# Designing a minibinder against COA7

The target is COA7 from Flustrina.

Target sequence: MADYDLSDPKQVETYLRNIETEYSYQCLSEREADGCHRLAEFYSTIKRDDAKGAEIYKQNCDELKYGQSCFSYAAKRVHGKGVDKNPEDGVRYLEKSCEYGFSKGCSNAGISYLAGDRVPRDYEKGIKYLNLACDQGRAEPCSTIGSGYLLGKYGLEKNIKVALNFLEKSCDLGSLTGCIKLSVAYKQGEIVPKNDALALKYRERAEKIDKFKRGDNSVPSISLGKGG

Starting binder: MSDEERLKQLISMAIPYLVLAYKRALDKKGDDVTEEDREKLFKKLVKDIRESVEEIFELRGDGEPGEEVDKFIDEKMKKFLKK

Backbone model:
């Protein structure tokens, strides 16, 4: 990056023009999916040209199979930002996003099918997508599945052992909901044998997660293991 | 580039662009701009920045901006408004 003084209006314009030129080269000449995605982001969020952003996101999704671009296009399609509003088509692009490896696409496709507000409700598809998201480390999908098994929701048969496994994974991945449900379960001793030590452990994890989400205090230090 | 680094980069690009528009609107009003005019334009700048950041989060699936992001925005605004 060149050293720009971005308090100077003339240098701001030069900086942004050079960025647009660089991303355009990466996208159009080198045909790099990352470059096309960045170009679409530039038009959508910096230039605030929703139509051009949507066009590039869609092409990058369809032609270069870039999952993040599929996700971003889905958001625009759901809300009608630069394209005609079509929530059902938006969910189809969330599915593509998931297929192309972007776990947030799996999460949002799954939630859409469970809720049935953008597509006809389909619990089987919803749980399938949430499982994919959970397997890829998305904490909240794990919690949603765990709750489903705990209560017999979403077309799932009640299964406490499976529920606890999903809730434990969700808590380990940072889900406030997962940690709270585990804490309550071990405190009450109705679903599992009472265990005050485990209940406290999960309650403390929930408190840490809650403070982080409110922006309270520092981000935990990265463990620098010996490879690290 | 990490997801967090890219997020900060996008915000860092959006803010100077919006500050530029704000400064140009002030210049067009000339030296006789009132305090009311300045306050209105500054409120618009703040609104535009928050909308831009919210869209960045929406398109990336990052949820909602937290207080850490608000502090980052304030830091960048102060830096780019120094002149």
């Amino acid at each position: 990056m060149a050293d720009y003084d971005l308090s100077d209006p003339k240098q701001v314009e030069t900086y942004l023009r050079n960025i647009e030129t660089e991303y355009s080269y990466q996208c159009l000449s080198e045909r790099e999916a990352d470059g096309c995605h960045r170009l679409a982001e530039f038009y959508s969020t910096i230039k605030r040209d929703d139509a051009k952003g949507a066009e590039i996101y869609k092409q990058n999704c369809d032609e270069l199979k870039y999952g993040q671009s599929c996700f971003s296009y889905a958001a625009k399609r759901v809300h009608g930002k630069g394209v005609d509003k079509n929530p059902e088509d938006g969910v189809r692009y969330l599915e593509k996003s998931c297929e192309y490896g972007f776990s947030k696409g799996c999460s949002n496709a799954g939630i859409s099918y469970l809720a049935g507000d953008r597509v006809p409700r389909d619990y089987e598809k919803g749980i399938k997508y949430l499982n994919l998201a959970c397997d890829q480390g998305r904490a909240e999908p794990c919690s949603t599945i765990g709750s489903g098994y705990l209560l017999g929701k979403y077309g799932l048969e009640k299964n406490i052992k499976v529920a606890l496994n999903f809730l434990e994974k969700s808590c380990d991945l940072g889900s406030l909901t997962g940690c709270i449900k585990l804490s309550v379960a071990y405190k009450q001793g109705e679903i599992v044998p009472k265990n005050d030590a485990l209940a406290l452990k999960y309650r403390e994890r929930a408190e840490k997660i809650d403070k982080f989400k409110r922006g309270d205090n520092s981000v935990p230090s990265i463990s620098l293991g010996k490879g690290g | 580039m990490s997801d967090e680094e890219r997020l900060k980069q996008l915000i860092s690009m959006a803010i100077p662009y919006l500050v530029l528009a704000y400064k140009r609107a002030l210049d067009k009003k000339g030296d006789d701009v009132t305090e009311e005019d300045r306050e209105k334009l500054f409120k618009k700048l703040v609104k535009d920045i928050r909308e831009s950041v919210e869209e960045i989060f929406e398109l990336r699936g990052d949820g909602e901006p937290g207080e850490e992001v608000d502090k980052f925005i304030d830091e960048k605004m102060k830096k780019f408004l120094k002149k």

Nothing here is measured in a laboratory: every structure and outcome is a computational prediction.

## Trial 1

Q: Binder Arg6 engages target Tyr23, Arg38 and Glu41, Leu10 rests against Glu41, and Glu67 grazes Arg214. What does R6K/L10I/E67I do?

A: Predicted binding is reduced, so the starting design remains the incumbent, the best so far. The binder shifts, and Lys6 trades arginine's partners for a salt bridge to target Asp34. That loss may outweigh Ile10's added contact with target Ile46.

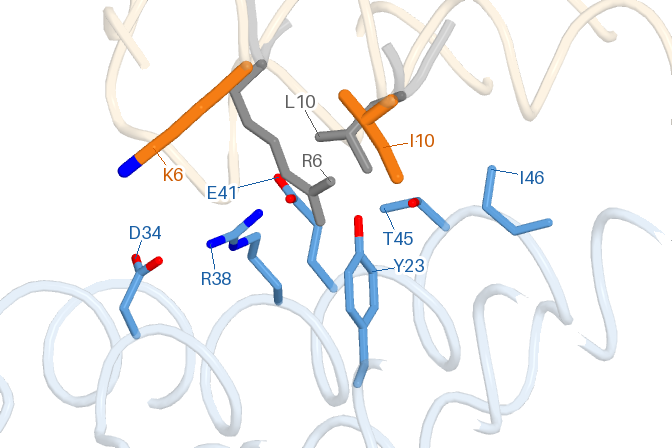
R6K and L10I near target Tyr23, Asp34, Arg38, Glu41 and Ile46, with old side chains gray, new ones orange and target residues blue. Throughout, dashed lines are the polar contacts of just the one model drawn; the text counts only contacts that most of the models share.

## Trial 2

Q: Binder Gln9 brushes target Tyr23, Pro16 sits against Leu6 and Val12, and Arg60's backbone hydrogen-bonds to Lys104. How does Q9R/P16R/R60L fare?

A: It is predicted to be strongly deleterious and is dropped. No reliable binding arrangement emerges. Arginine's charge probably suits the nonpolar site at binder position 16 poorly, though any of the replacements could contribute.

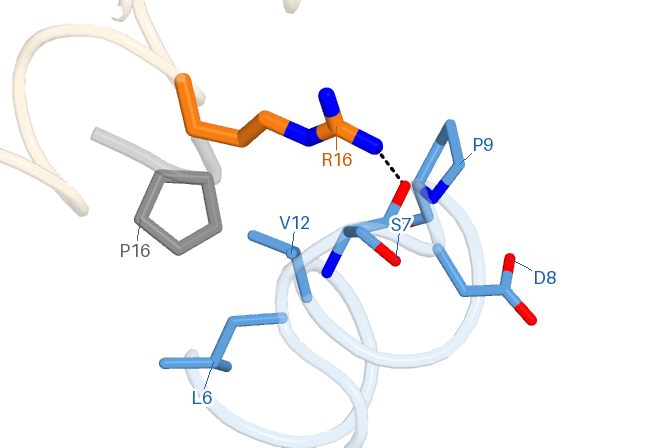
P16R beside target Leu6, Pro9 and Val12.

## Trial 3

Q: Binder Lys23 hydrogen-bonds to target Ser7's backbone and Glu58 to His79, while Glu68 skims Val219. What follows from K23V/E58N/E68I?

A: A large predicted loss leaves the incumbent in place. The binder cannot be placed with confidence. Valine's side chain cannot make lysine's hydrogen bond, which is one possible cause.

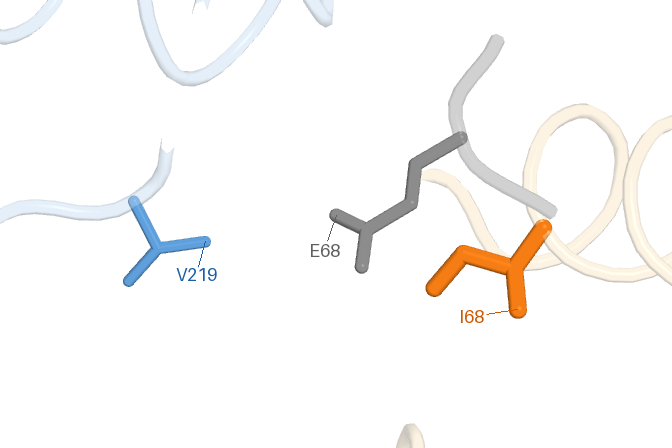
E68I near target Val219, with the variant overlaid on the earlier design's pose.

## Trial 4

Q: Binder Pro16 contacts target Leu6 and Val12; Asp70 and Asp74, in helix 3, have no steady partners. What is the effect of P16L/D70F/D74E?

A: Predicted binding is improved, and this becomes the incumbent. In a shifted pose, Leu16 also reaches target Tyr15, Phe70 meets Pro220, and Glu74 meets Pro220 and Ile222. Leucine plausibly fills the nonpolar patch better and suits helix 1 better than proline, but its share is not isolated.

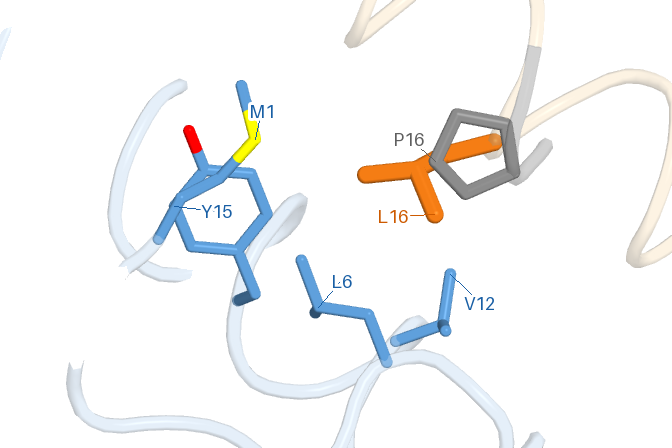
P16L among target Leu6, Val12 and Tyr15.

## Trial 5

Q: Binder Ser52 lightly touches target Thr45 and Arg48, Glu68's backbone bonds to Asn217, and Lys71 grazes Ser218. Does S52Q/E68I/K71L matter?

A: Predicted binding is unchanged, and the incumbent stays. The pose moves, Gln52 hydrogen-bonds to target Arg48 and Thr45's backbone, and Ile68 meets Ser223. Extra contacts need not bring a gain.

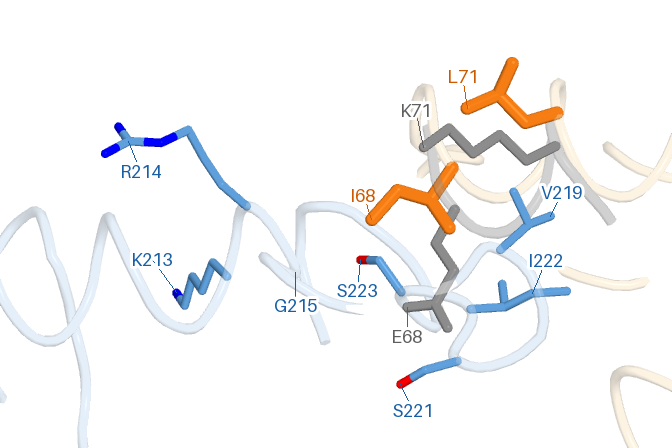
E68I and K71L near target Val219, Ser221 and Ser223.

## Trial 6

Q: Binder Asp48 only brushes target Arg48, while Glu68 and Lys71 touch Asn217 and Ser218. What comes of D48E/E68D/K71R?

A: The set is predicted to be neutral and is not kept. The longer Glu48 forms a salt bridge with target Arg48, while both helix 3 positions lose contact. These effects may be small or may cancel.

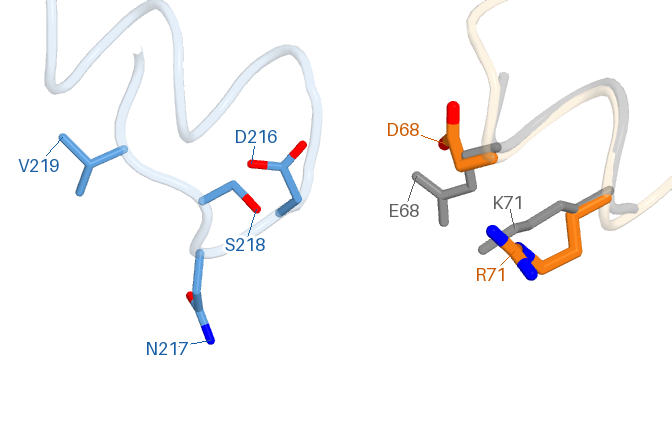
K71R and E68D beside target Asn217 and Ser218.

## Trial 7

Q: Binder Leu16 lies against target Leu6, Val12 and Tyr15, Val46 skims Gly228, and Glu68 bonds to Asn217. What about L16V/V46T/E68D?

A: The incumbent stays, with predicted binding unchanged. Val16 holds target Leu6 and Val12, and binder Met13 takes up Tyr15. Thr46 and Asp68 make no steady contact. A smaller aliphatic side chain seems adequate at position 16.

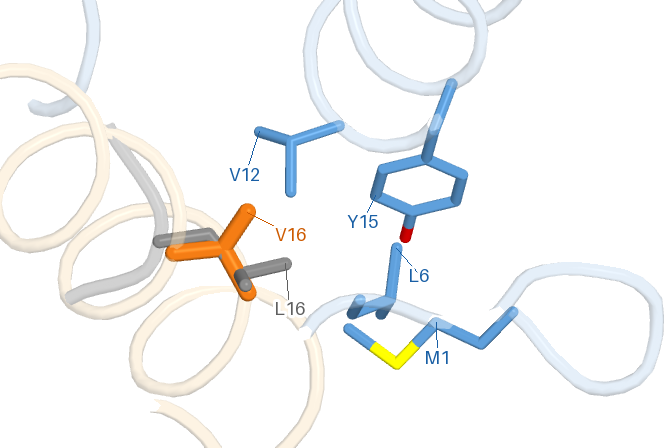
L16V with target Leu6, Val12 and Tyr15.

## Trial 8

Q: Binder Glu55 bonds to target Ser44 and Lys76 but lies near negative Asp50. Phe70 and Glu74 both touch Pro220. How does E55K/F70E/E74D compare?

A: It is predicted to be neutral and is set aside. Lys55 pairs with target Asp50, swapping one salt bridge for another. Positions 70 and 74 lose their contacts, which hints that trial 4's gain owes more to Leu16.

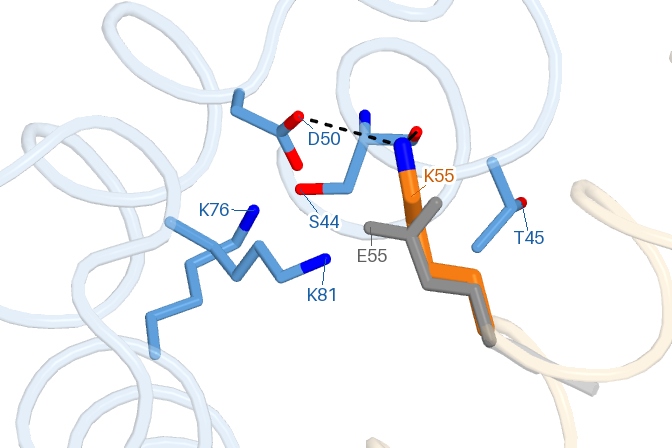
E55K among target Ser44, Thr45, Asp50 and Lys76.

## Trial 9

Q: Binder Ile56 leans on target Thr45 and Phe70 on Pro220; loop residue Glu64 has no steady partner. What does I56S/E64D/F70Y do?

A: Predicted binding is unchanged, so nothing carries forward. Ser56 scarcely reaches target Thr45 and Tyr70 disengages. Binder Leu10 and Ala14 gain contacts with target Thr45 and Ile46, perhaps compensating.

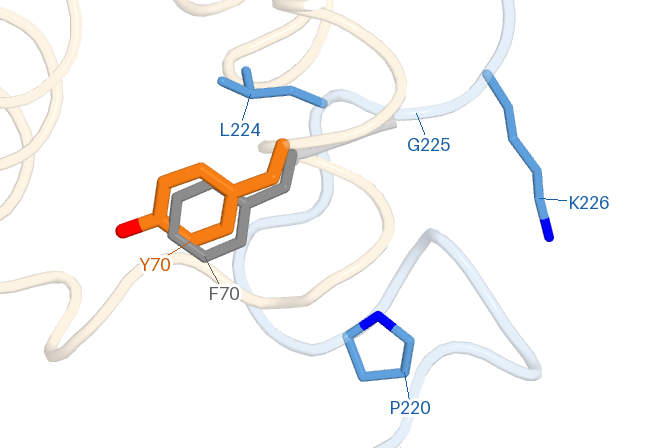
F70Y near target Pro220 and Leu224.

## Trial 10

Q: Binder Leu16 covers target Leu6, Val12 and Tyr15, Leu59 contacts Ser72 and Lys76, and Glu67 lies along residues 217–220. What follows from L16D/L59F/E67N?

A: The variant is predicted to bind much more weakly and is dropped. Asp16 hardly touches its patch, Asn67 only grazes target Arg214, and Phe59 keeps the backbone bond to Ser72. Charge on a nonpolar surface is the likeliest cause, echoing trial 2.

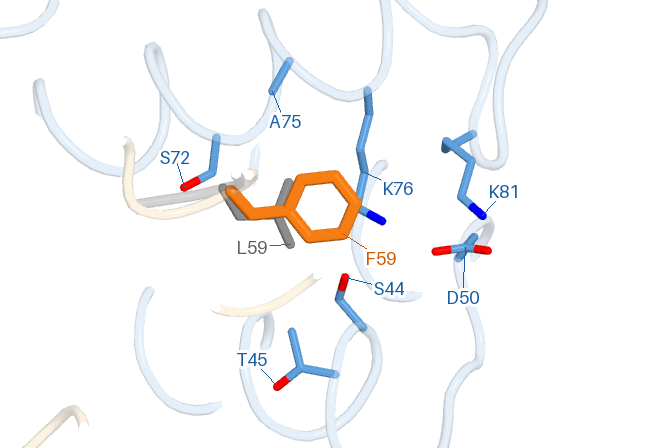
L59F beside target Ser72, Ala75 and Lys76.

## Trial 11

Q: Binder Leu18 brushes target Arg48, Arg50 skims Gly227 and Gly228, and Glu55 sits by Ser44, Asp50 and Lys76. Does L18M/R50H/E55L matter?

A: The predicted effect is neutral, and the incumbent stands. In a shifted pose, Met18 rests against target Arg48, Leu55 against Thr45, and His50 disengages. Glu55's polar bonds appear dispensable.

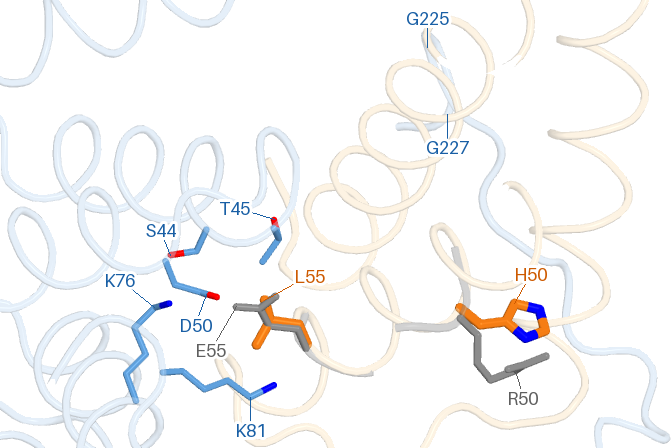
E55L and R50H with target Thr45, Asp50, Lys76 and Gly227.

## Trial 12

Q: Binder Leu18 and Glu55 sit as before, and Met77 grazes target Ile222 and Leu224. What is the effect of L18N/E55S/M77L?

A: This is a predicted gain, and the variant becomes the incumbent. Ser55 only brushes target Ser44 and Thr45, while Asn18 and Leu77 have no steady partners. The contacts do not explain the result. Relieving repulsion from target Asp50 seems insufficient, since the Lys55 and Leu55 variants also remove it without a gain.

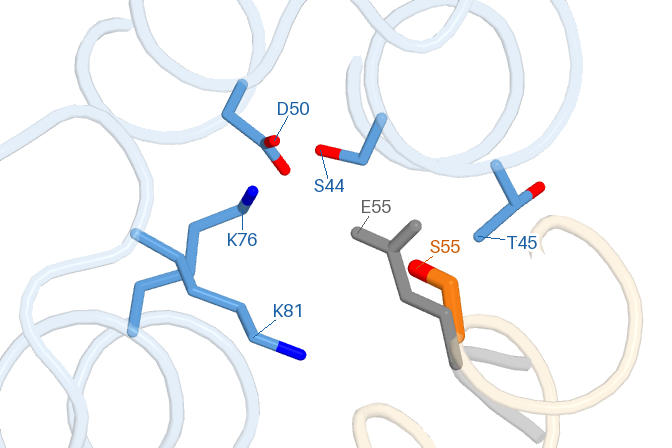
E55S near target Ser44, Thr45, Asp50 and Lys76.

## Trial 13

Q: Binder Leu16 occupies its usual patch, Glu58 bonds to target His79 and Lys81, and Phe80 touches Leu6. How does L16V/E58M/F80Y fare?

A: Predicted binding is unchanged, and the incumbent is retained. Val16 and Tyr80 preserve the nonpolar contacts, and Met58 lies against target His79. Glu58's polar bonds therefore look replaceable.

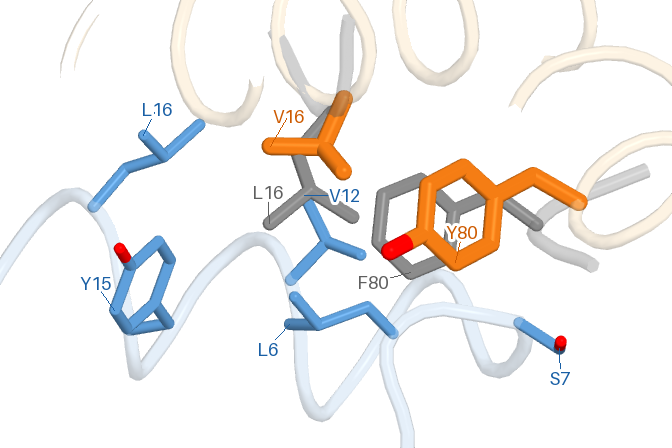
L16V and F80Y with target Leu6, Val12 and Tyr15.

## Trial 14

Q: Binder Asp48 and Glu51 both form salt bridges with target Arg48, and Ser55 skims Ser44 and Thr45. What comes of D48P/E51R/S55D?

A: The set is predicted to be deleterious and is discarded. The pose shifts, both bridges vanish, and Arg51 faces a like charge. Asp55 pairs with target Arg48 and Lys81 but nears Asp50. Repulsion probably contributes, and proline may disturb helix 2.

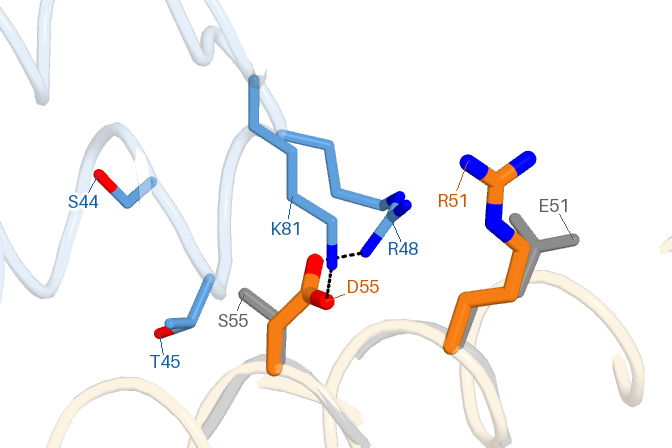
S55D and E51R beside target Arg48 and Lys81.

## Trial 15

Q: Binder Arg6 engages target Tyr23, Arg38 and Glu41, Lys23 contacts Ser7 and Pro9, and Ile56 touches Thr45. What does R6K/K23V/I56H do?

A: Predicted binding is reduced, leaving the incumbent in place. The binder shifts: Lys6 only grazes target Asp34, Val23 loses the Ser7 bond, and His56 hydrogen-bonds to Glu41. R6K and K23V each recur in predicted losses, suggesting that the original side chains matter, though neither is tested alone.

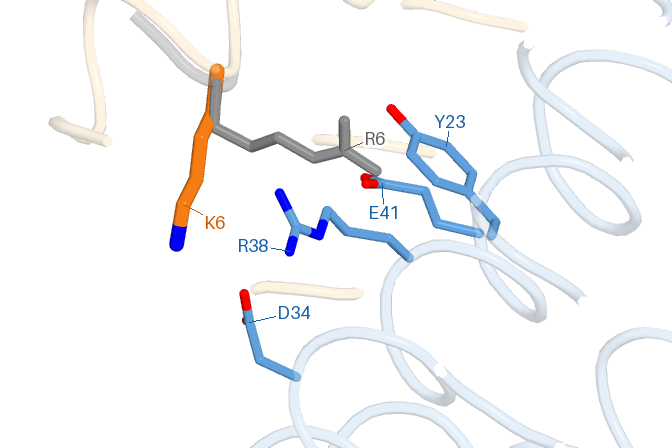
R6K with target Tyr23, Asp34, Arg38 and Glu41.

## Trial 16

Q: Binder Leu10 touches target Glu41, Leu16 covers Leu6, Val12 and Tyr15, and Arg24 pairs with Glu13. What about L10Y/L16F/R24I?

A: Predicted binding is sharply reduced, and the variant is dropped. No dependable complex emerges. Two aromatic rings may crowd helix 1's contact face, and isoleucine cannot form the salt bridge.

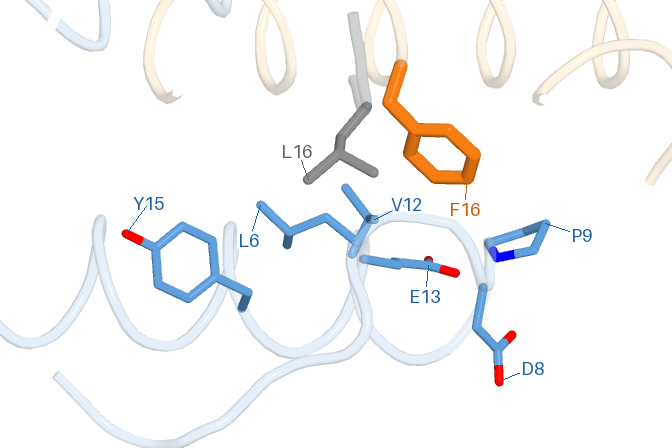
L16F near target Leu6, Val12 and Tyr15.

## Trial 17

Q: Binder Leu59 contacts target Ser72 and Lys76, while Ile49 and Phe70 now lack steady partners. How does I49V/L59N/F70D compare?

A: It is predicted to be neutral and is not kept. Asn59 retains the backbone bond to target Ser72 and adds hydrogen bonds to Ser44 and Tyr57, apparently substituting for leucine's packing. Val49 and Asp70 remain out of steady contact.

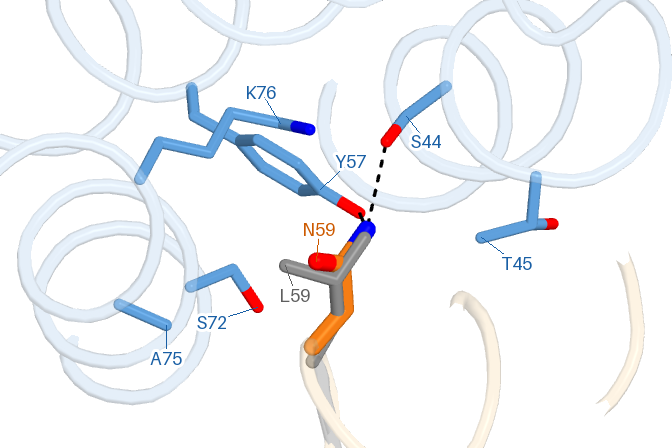
L59N among target Ser44, Tyr57, Ser72 and Lys76.

## The final design and what COA7 favors

The best design, from trial 12, carries P16L/L18N/E55S/D70F/D74E/M77L. Its interface is confidently modelled, and its predicted binding is greatly improved over the start.

Final binder: MSDEERLKQLISMAILYNVLAYKRALDKKGDDVTEEDREKLFKKLVKDIRESVESIFELRGDGEPGEEVFKFIEEKLKKFLKK

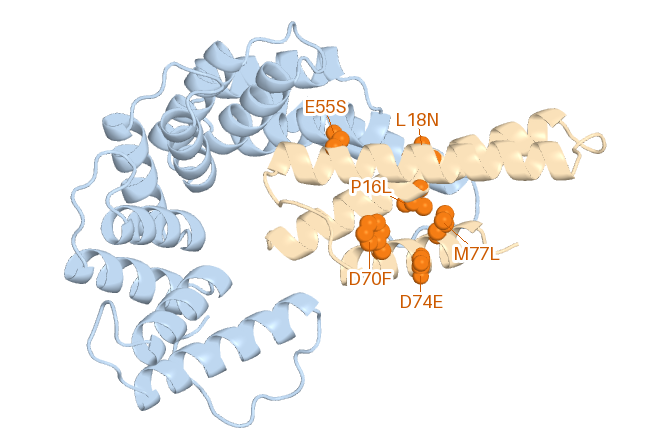
The final complex, target pale blue and binder pale orange, with side chains that differ from the start as orange spheres.

Because replacements come in groups, position-level advice is inferred. The predictions favor a nonpolar face on binder helix 1, with leucine or valine at 16 against target Leu6, Val12 and Tyr15. Binder Met13, Tyr17 and Leu20, never varied, extend this face over target Pro9, Leu16, Ile19, Phe42 and Ile46. Around it, the predictions favor binder Arg6 for target Tyr23 and Glu41, Lys23 for Ser7, and Arg24 for Glu13.

On helix 2, they favor acidic residues at 48 and 51 facing target Arg48. Binder residues 59–62 add backbone bonds to target Ser72 and Lys104 and a salt bridge to Lys104. Binder positions 55, 58 and 59 accept varied chemistry, and helix 3's contacts with the target's tail seem largely optional.

The predictions argue against charge or a bulky ring at binder position 16, lysine at 6, valine at 23, and trading the acids at 48 and 51 for proline and arginine.